The target was host factor-I protein, Hfq, from Cyanobacteriota.

Target sequence: MAIEMDTSLPSIRFLQQYVKEHTPLELQTTTGDRLIGRIAWQDPIYFCLLDDEGHQYLVNRQLVVYVKPVTAPNEG

Starting antibody Fv, numbered sequentially along each chain: VH: QITLKESGPTLVKPTQTLTLTCSFSGFSLNNRKVGVGWIRQPPGKALEWLALILRNDRESHTTSLKTRLTISKDTSKNQVVLTMTNMDPVDTATYYCARFDKGYSGIFFSADIWGQGTTVTVSS VL: ELVLTQPPSVSAAPGQKVTISCSGSSSSMKYAFISWYQQLPGTAPKLLIYDVNKRPSGIPDRFSGSKSGTSATLGITGLQTGDEADYYCGTTDPATFGWVFGGGTELTVL

This is the structural model for those sequences.
């Protein structure tokens, strides 16, 4: 079975925009890991998260709790 | 007390290689939250970031000078060394080292502690 | 790569307030944590504002920072002649993880 990303979904379009714009993101895994970086690329199974120390993480999409832009804690 | 101090030659001839040392105390580069970077300022001109080095020897450089710059560290001596090849009179500037610190974000630095700077003149 | 643009100069009278803008060239600025630096004549720069709107210890509350969209703003109230300096914004470029400064703004207190 081929797996393809459904670009009609708003969530996929937001993620595509994050990749295009180099948006800094926070990503939390179901294992409780909090990863900070930008998504360098993605496919239907994985995100490739690149952090500022040069680490590349192949993160399984099914094990992600949330993805959100990094924001200042006191932008209020 | 956190301090950084720049040292090296104050006069360099064109084409020579400049080597500057940043000696620091009160913090360690074995900390994932900090880096040490170099910034220069030609007389009467704007600050220009040159290079940054992190604990894992990850380094970044300003694109326009990448081929001329090398940055390295000696964590046991609390020193960071900048080397800049093929110096030219336009490279005359005050050179600063600074601590770069990541706050809450985990990505975005600020240059929170600066050295006093050292002025380097490139002249025949 | 991200470019930060500042006005070359601003001026105001003692006791007044002034703002200094820092505009980013790319949408990545929308999420960037901006810091501001004061450079008094003949001295090294010092950190004035970090994480957009936070002051280090010893910086008086008449200095403030904010950000909206791709533009950040330094605000200074109760201007004093000792505030006459160059002011720079800076941030990490999330595309490269390198650093960038704005071009600087010369504040004159008239």

All structures and effects on binding described here were computed, and none was tested by experiment.

The first mutant changed heavy-chain Phe109 to Arg, in CDR-H3, and was strongly disfavored by the calculation relative to the start. The phenylalanine had only grazed target Asp52. An arginine might have been expected to pair with that acid, but the complex could no longer be modelled reliably. So marginal a contact did not explain so large a loss.

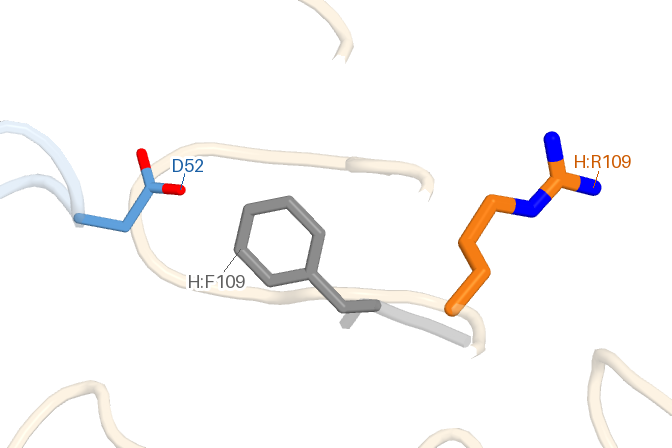
Heavy-chain Phe109 (gray) to Arg (orange), with the mutant laid onto the earlier design's pose and target Asp52 in blue. These views use one predicted model apiece and draw its polar contacts as dashes; the text counts only contacts that most of the models share.

Heavy-chain Ile107 to Lys, in the same loop, also came out far behind the start in the prediction. Isoleucine had rested against target Pro24, Ile36 and Gly37, whereas the lysine mutant had no dependable placement. That patch was largely nonpolar, and probably offered little to repay a charged group for leaving water.

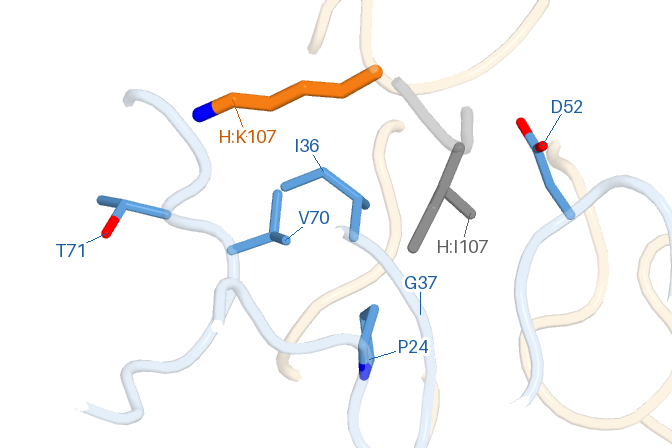
Heavy-chain Ile107 to Lys, with target residues including Pro24, Ile36 and Gly37.

With heavy-chain Arg55 to His, in CDR-H2, the modelled interaction got stronger. Arginine had formed a salt bridge with target Glu53. Histidine simply lay against that glutamate, while heavy-chain Lys102 gained a salt bridge to it. The shorter side chain may have let the lysine take over the charge pairing. This mutant became the running best.

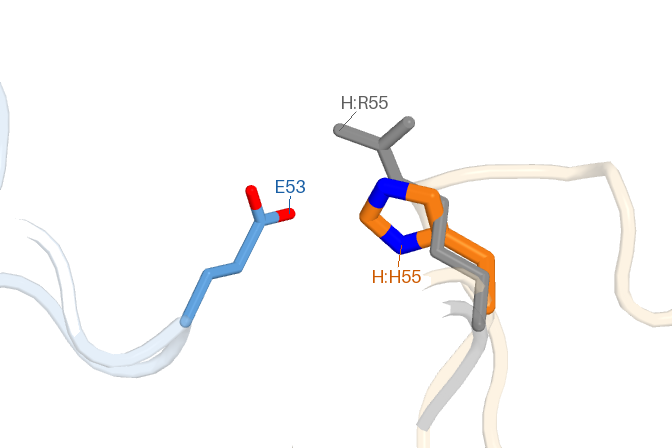
Heavy-chain Arg55 to His, beside target Glu53.

On that background, light-chain Ser28 to Glu, in CDR-L1, was predicted to make little difference. Serine had been at the edge of contact with target Glu21 and His22; glutamate pressed against both and hydrogen-bonded to the histidine. The cost of bringing two acids together may have cancelled that gain, and serine stayed.

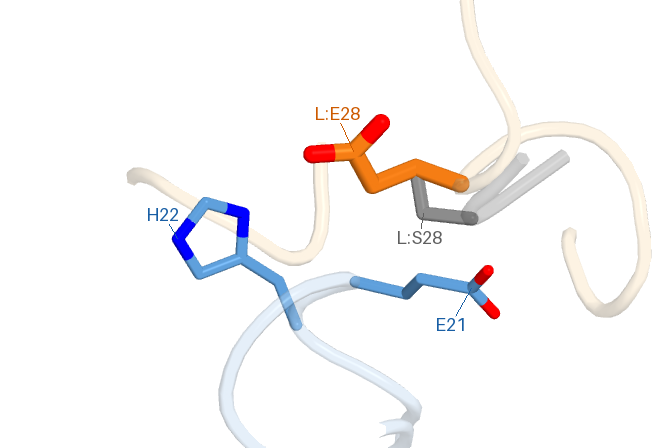
Light-chain Ser28 to Glu, with target Glu21 and His22.

Heavy-chain Tyr104 to Thr, in CDR-H3, came out about level with the running best. The tyrosine had leaned on target Pro73, and threonine made no lasting contact with the target. Apparently this ring contributed little despite being in the interface. The change was not kept.

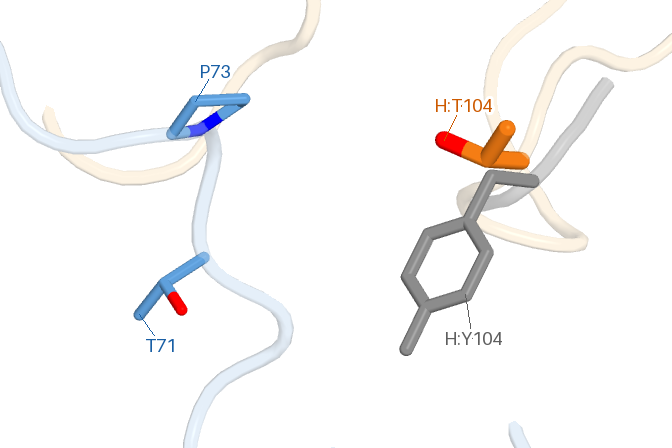
Heavy-chain Tyr104 to Thr, with target Thr71 and Pro73.

In CDR-H1, heavy-chain Arg32 to Met was predicted to be harmful. In the running best, this arginine formed a salt bridge with target Glu53, which methionine hardly reached. Methionine was long and flexible too, so the missing positive charge was the likely cause. Arginine was retained.

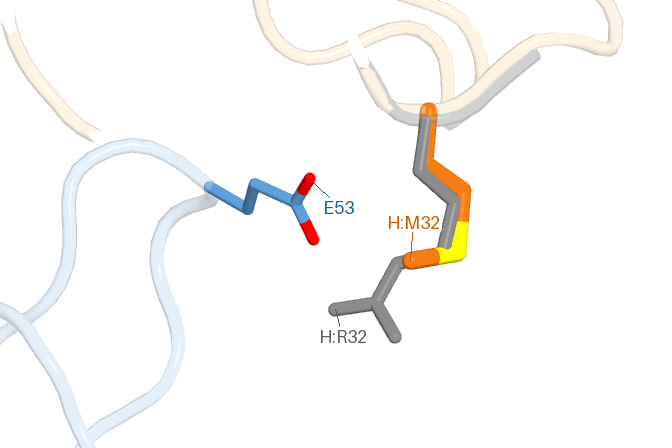
Heavy-chain Arg32 to Met, with target Glu53.

Back in CDR-H3, heavy-chain Phe108 to Tyr was predicted to be harmless, though no improvement. Either ring sat against target Pro24, although in the mutant light-chain Tyr31 lost its own contact with that proline. The position seemed to tolerate a hydroxyl with the ring preserved. The running best kept phenylalanine.

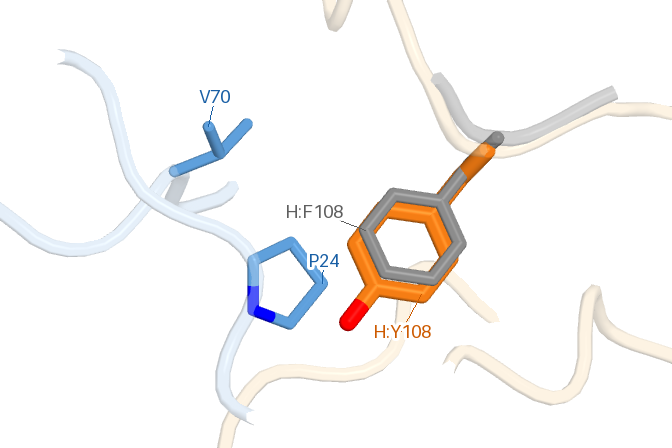
Heavy-chain Phe108 to Tyr, with target Pro24 and Val70.

Light-chain Pro94 to Thr, in CDR-L3, came out ahead in the prediction. The proline had contacted target Pro24 and used its backbone to hydrogen-bond with target Arg38. Threonine preserved both interactions and added a hydrogen bond to the backbone of target His22. A proline side chain had no way to make that bond, which plausibly accounted for the gain. The change joined heavy-chain His55 in the running best.

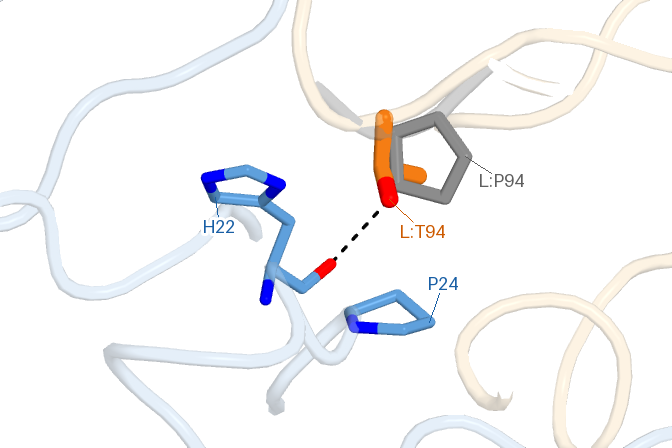
Light-chain Pro94 to Thr, with target His22 and Pro24.

When heavy-chain Phe108 was changed to Ser, the modelled interaction got much weaker. Serine could not maintain the ring's contact with target Pro24, the antibody shifted on the target, and heavy-chain Lys102 no longer fitted closely against target Asp52. Together with the tolerated tyrosine, this suggested that a bulky ring here helped to seat CDR-H3. The mutant was set aside.

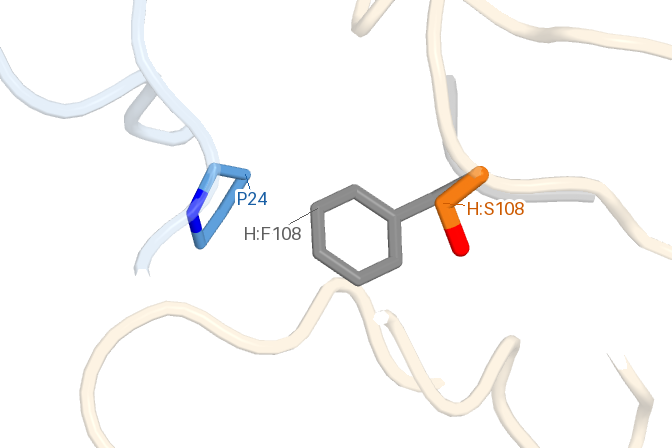
Heavy-chain Phe108 to Ser, with target Pro24.

Heavy-chain Lys102 to Tyr, also in CDR-H3, was far inferior by the score and was dropped. Lysine had formed salt bridges with target Asp52 and Glu53; tyrosine stayed against the aspartate and hydrogen-bonded to it. Other heavy-chain contacts rearranged: Lys33 paired with the aspartate and touched the glutamate, Ile107 reached the aspartate, and Arg32 lost its salt bridge to the glutamate. The new contacts apparently could not replace a positive charge serving both acids.

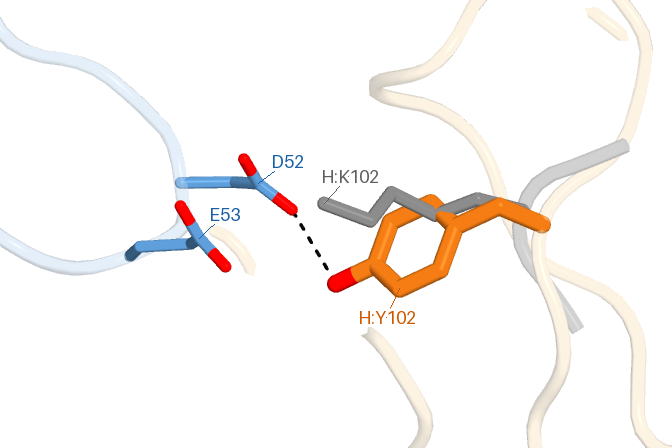
Heavy-chain Lys102 to Tyr, with target Asp52 and Glu53.

The calculation strongly disfavored light-chain Phe97 to Arg, in CDR-L3. The ring had nestled among target Arg38, Leu50, Asp51 and Asp52, and with arginine no trustworthy arrangement of the complex emerged. Despite the nearby acids, the site probably needed a broad nonpolar face, and target Arg38 may have repelled the new charge. Phenylalanine stayed.

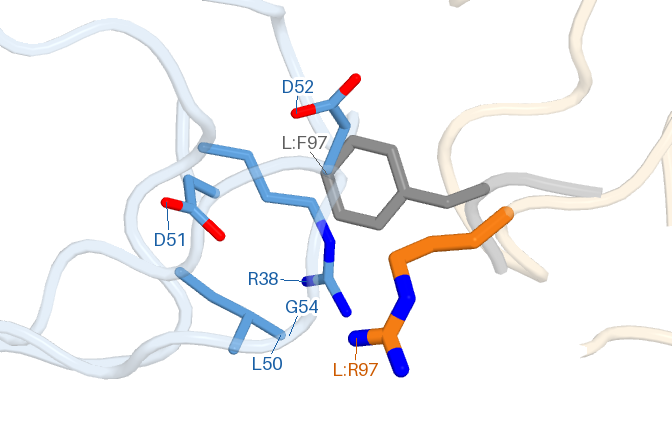
Light-chain Phe97 to Arg, with target Arg38, Leu50, Asp51, Asp52 and Gly54.

Heavy-chain Lys102 to Asn fell far behind the running best in the prediction. Where lysine had bridged target Asp52 and Glu53, asparagine left the antibody's placement uncertain. A large aromatic residue and a small polar one had now both fared badly here, pointing to what both lacked: a positive charge on a long, flexible arm.

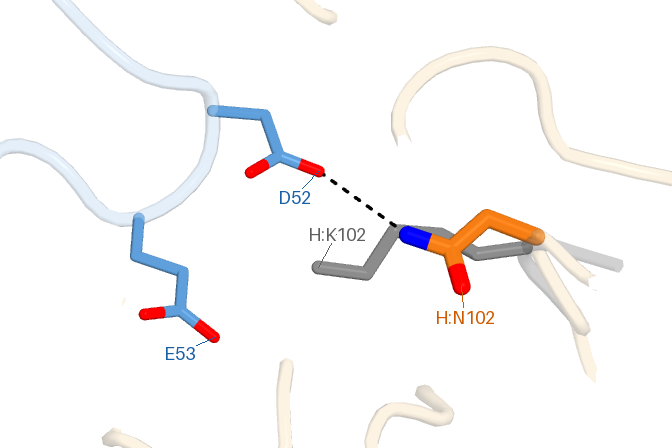
Heavy-chain Lys102 to Asn, with target Asp52 and Glu53.

Heavy-chain Ser105 to Phe, in CDR-H3, made the modelled interaction weaker. Serine had only skimmed target Ile36 and Val70, and phenylalanine settled against the valine. Heavy-chain Ile107 gained target Asp52 but lost target Gly37, while close contacts disappeared between heavy-chain Lys102 and target Asp52, and between light-chain Ser27 and target Glu21. The added bulk seemed to disturb the surrounding fit, and it was not carried forward.

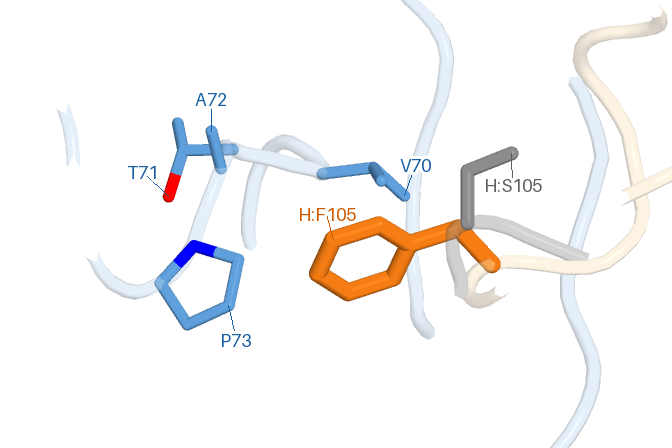
Heavy-chain Ser105 to Phe, with target Val70, Thr71, Ala72 and Pro73.

In CDR-L1, light-chain Lys30 to Asp was predicted to be very harmful. Lysine had made only glancing contact with target Gln17 and Glu21, yet the mutant could not be positioned with any certainty. Because charges act at a distance, the reversal may have turned attraction to that glutamate into repulsion. Lysine remained.

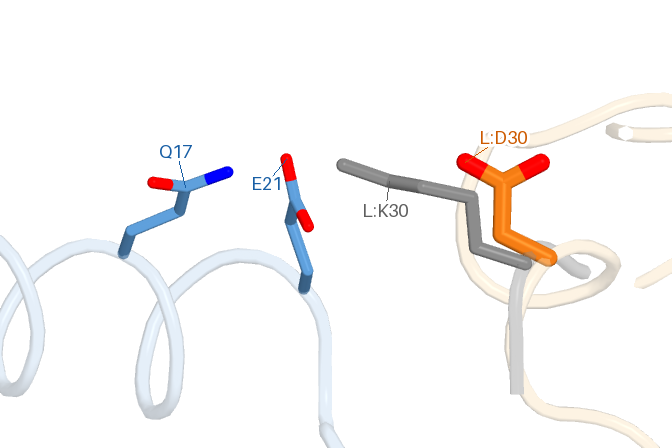
Light-chain Lys30 to Asp, with target Gln17 and Glu21.

Heavy-chain Leu54 to Asn, in CDR-H2, was inferior to the running best by the score. Leucine had lain against target Glu53; asparagine gave that up and merely brushed target Asp52. A glutamate carries nonpolar carbons as well as a charged tip, and leucine was probably better suited to covering them.

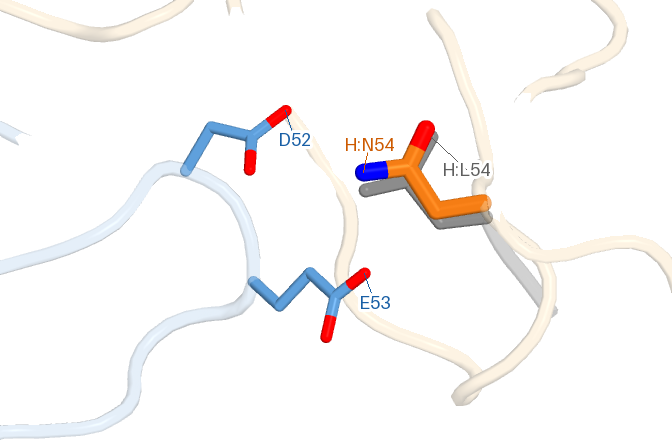
Heavy-chain Leu54 to Asn, with target Asp52 and Glu53.

Further along that loop, heavy-chain Arg58 to Thr left the prediction essentially unchanged. Both residues contacted target Glu53. Arginine had hydrogen-bonded to the target backbone at Asp52, and threonine did so at Glu53 instead. Positive charge therefore seemed dispensable at this position, but the running best stayed as it was.

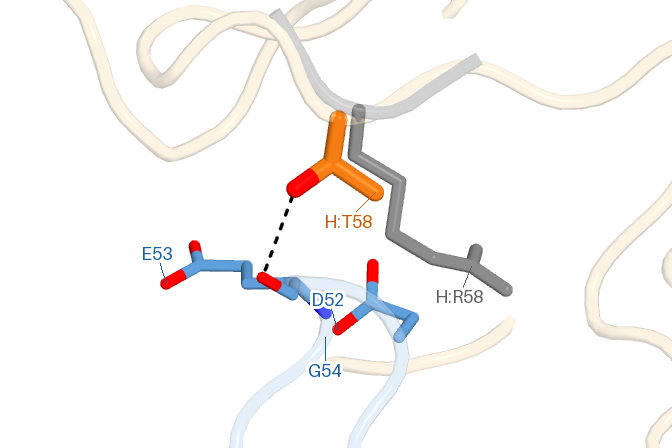
Heavy-chain Arg58 to Thr, with target Asp52, Glu53 and Gly54.

Light-chain Tyr31 to Asp, in CDR-L1, was heavily disfavored by the calculation. Tyrosine had spread across target Thr23, Pro24 and Pro69, of which aspartate reached only Pro24. A short, charged side chain was presumably a poor substitute for an aromatic face over those prolines. Tyrosine was kept.

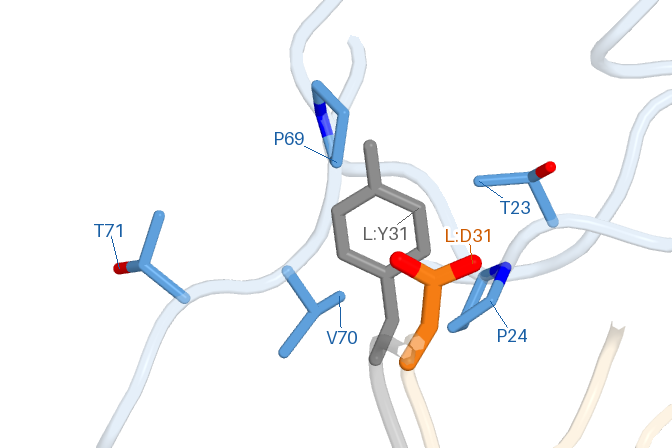
Light-chain Tyr31 to Asp, with target residues including Thr23, Pro24 and Pro69.

Heavy-chain Arg58 to His was favored by the calculation. Histidine gave up the hydrogen bond to the backbone of target Asp52, stayed against target Glu53 and extended the contact to target Gly54. Since threonine had brought no gain, removing arginine was unlikely to be the whole explanation; the flat ring may have fitted more snugly against this target loop. The mutant became the running best.

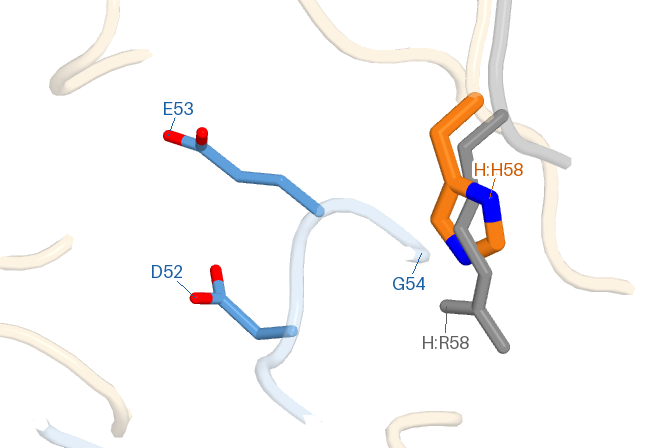
Heavy-chain Arg58 to His, with target Asp52, Glu53 and Gly54.

The best design overall thus combined heavy-chain Arg55 to His, light-chain Pro94 to Thr and heavy-chain Arg58 to His. It came out far ahead of the start in the prediction, with an interface modelled at moderate confidence.

Final sequence: VH: QITLKESGPTLVKPTQTLTLTCSFSGFSLNNRKVGVGWIRQPPGKALEWLALILHNDHESHTTSLKTRLTISKDTSKNQVVLTMTNMDPVDTATYYCARFDKGYSGIFFSADIWGQGTTVTVSS VL: ELVLTQPPSVSAAPGQKVTISCSGSSSSMKYAFISWYQQLPGTAPKLLIYDVNKRPSGIPDRFSGSKSGTSATLGITGLQTGDEADYYCGTTDTATFGWVFGGGTELTVL

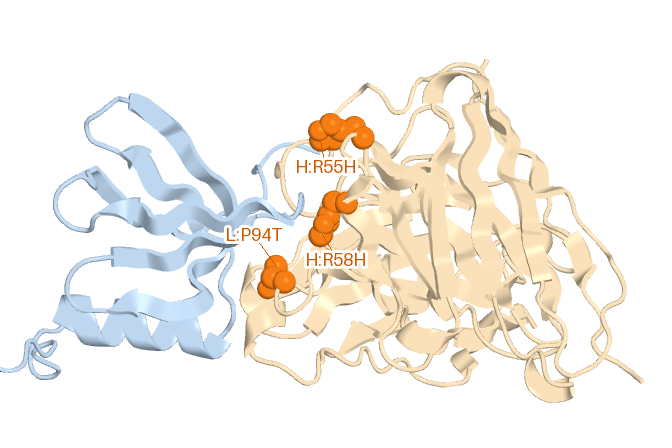
The whole final complex, with the target in pale blue, the antibody in pale orange and the side chains that differ from the start as orange spheres.

What did the predictions favor in a binder for this target? At the target's acidic loop, around Asp52 and Glu53, they favored positive charge in particular places: lysine at heavy-chain 102 above all, and arginine at heavy-chain 32. In CDR-H2, close fit seemed to matter more than charge, with leucine preferred at heavy-chain 54 and histidine preferred over arginine at heavy-chain 55 and 58.

Around target Pro24, they favored nonpolar and aromatic cover: isoleucine at heavy-chain 107, phenylalanine or tyrosine at heavy-chain 108, and tyrosine at light-chain 31. Threonine at light-chain 94 combined contact with that proline and a hydrogen bond to the target backbone. Phenylalanine was preferred at light-chain 97, against target Arg38 and Leu50, as was lysine at light-chain 30, which formed a salt bridge with target Glu21 in the final model. Light-chain 28 and heavy-chain 104 were more forgiving, at least for the changes tried.

The predictions argued against putting charged residues in place of heavy-chain Ile107, light-chain Tyr31 or light-chain Phe97, and the same held for heavy-chain Phe109 despite its minimal contact. They also disfavored shrinking heavy-chain Phe108, putting a bulky ring at heavy-chain 105, and removing or reversing the positive charges at heavy-chain 32 and 102 and light-chain 30.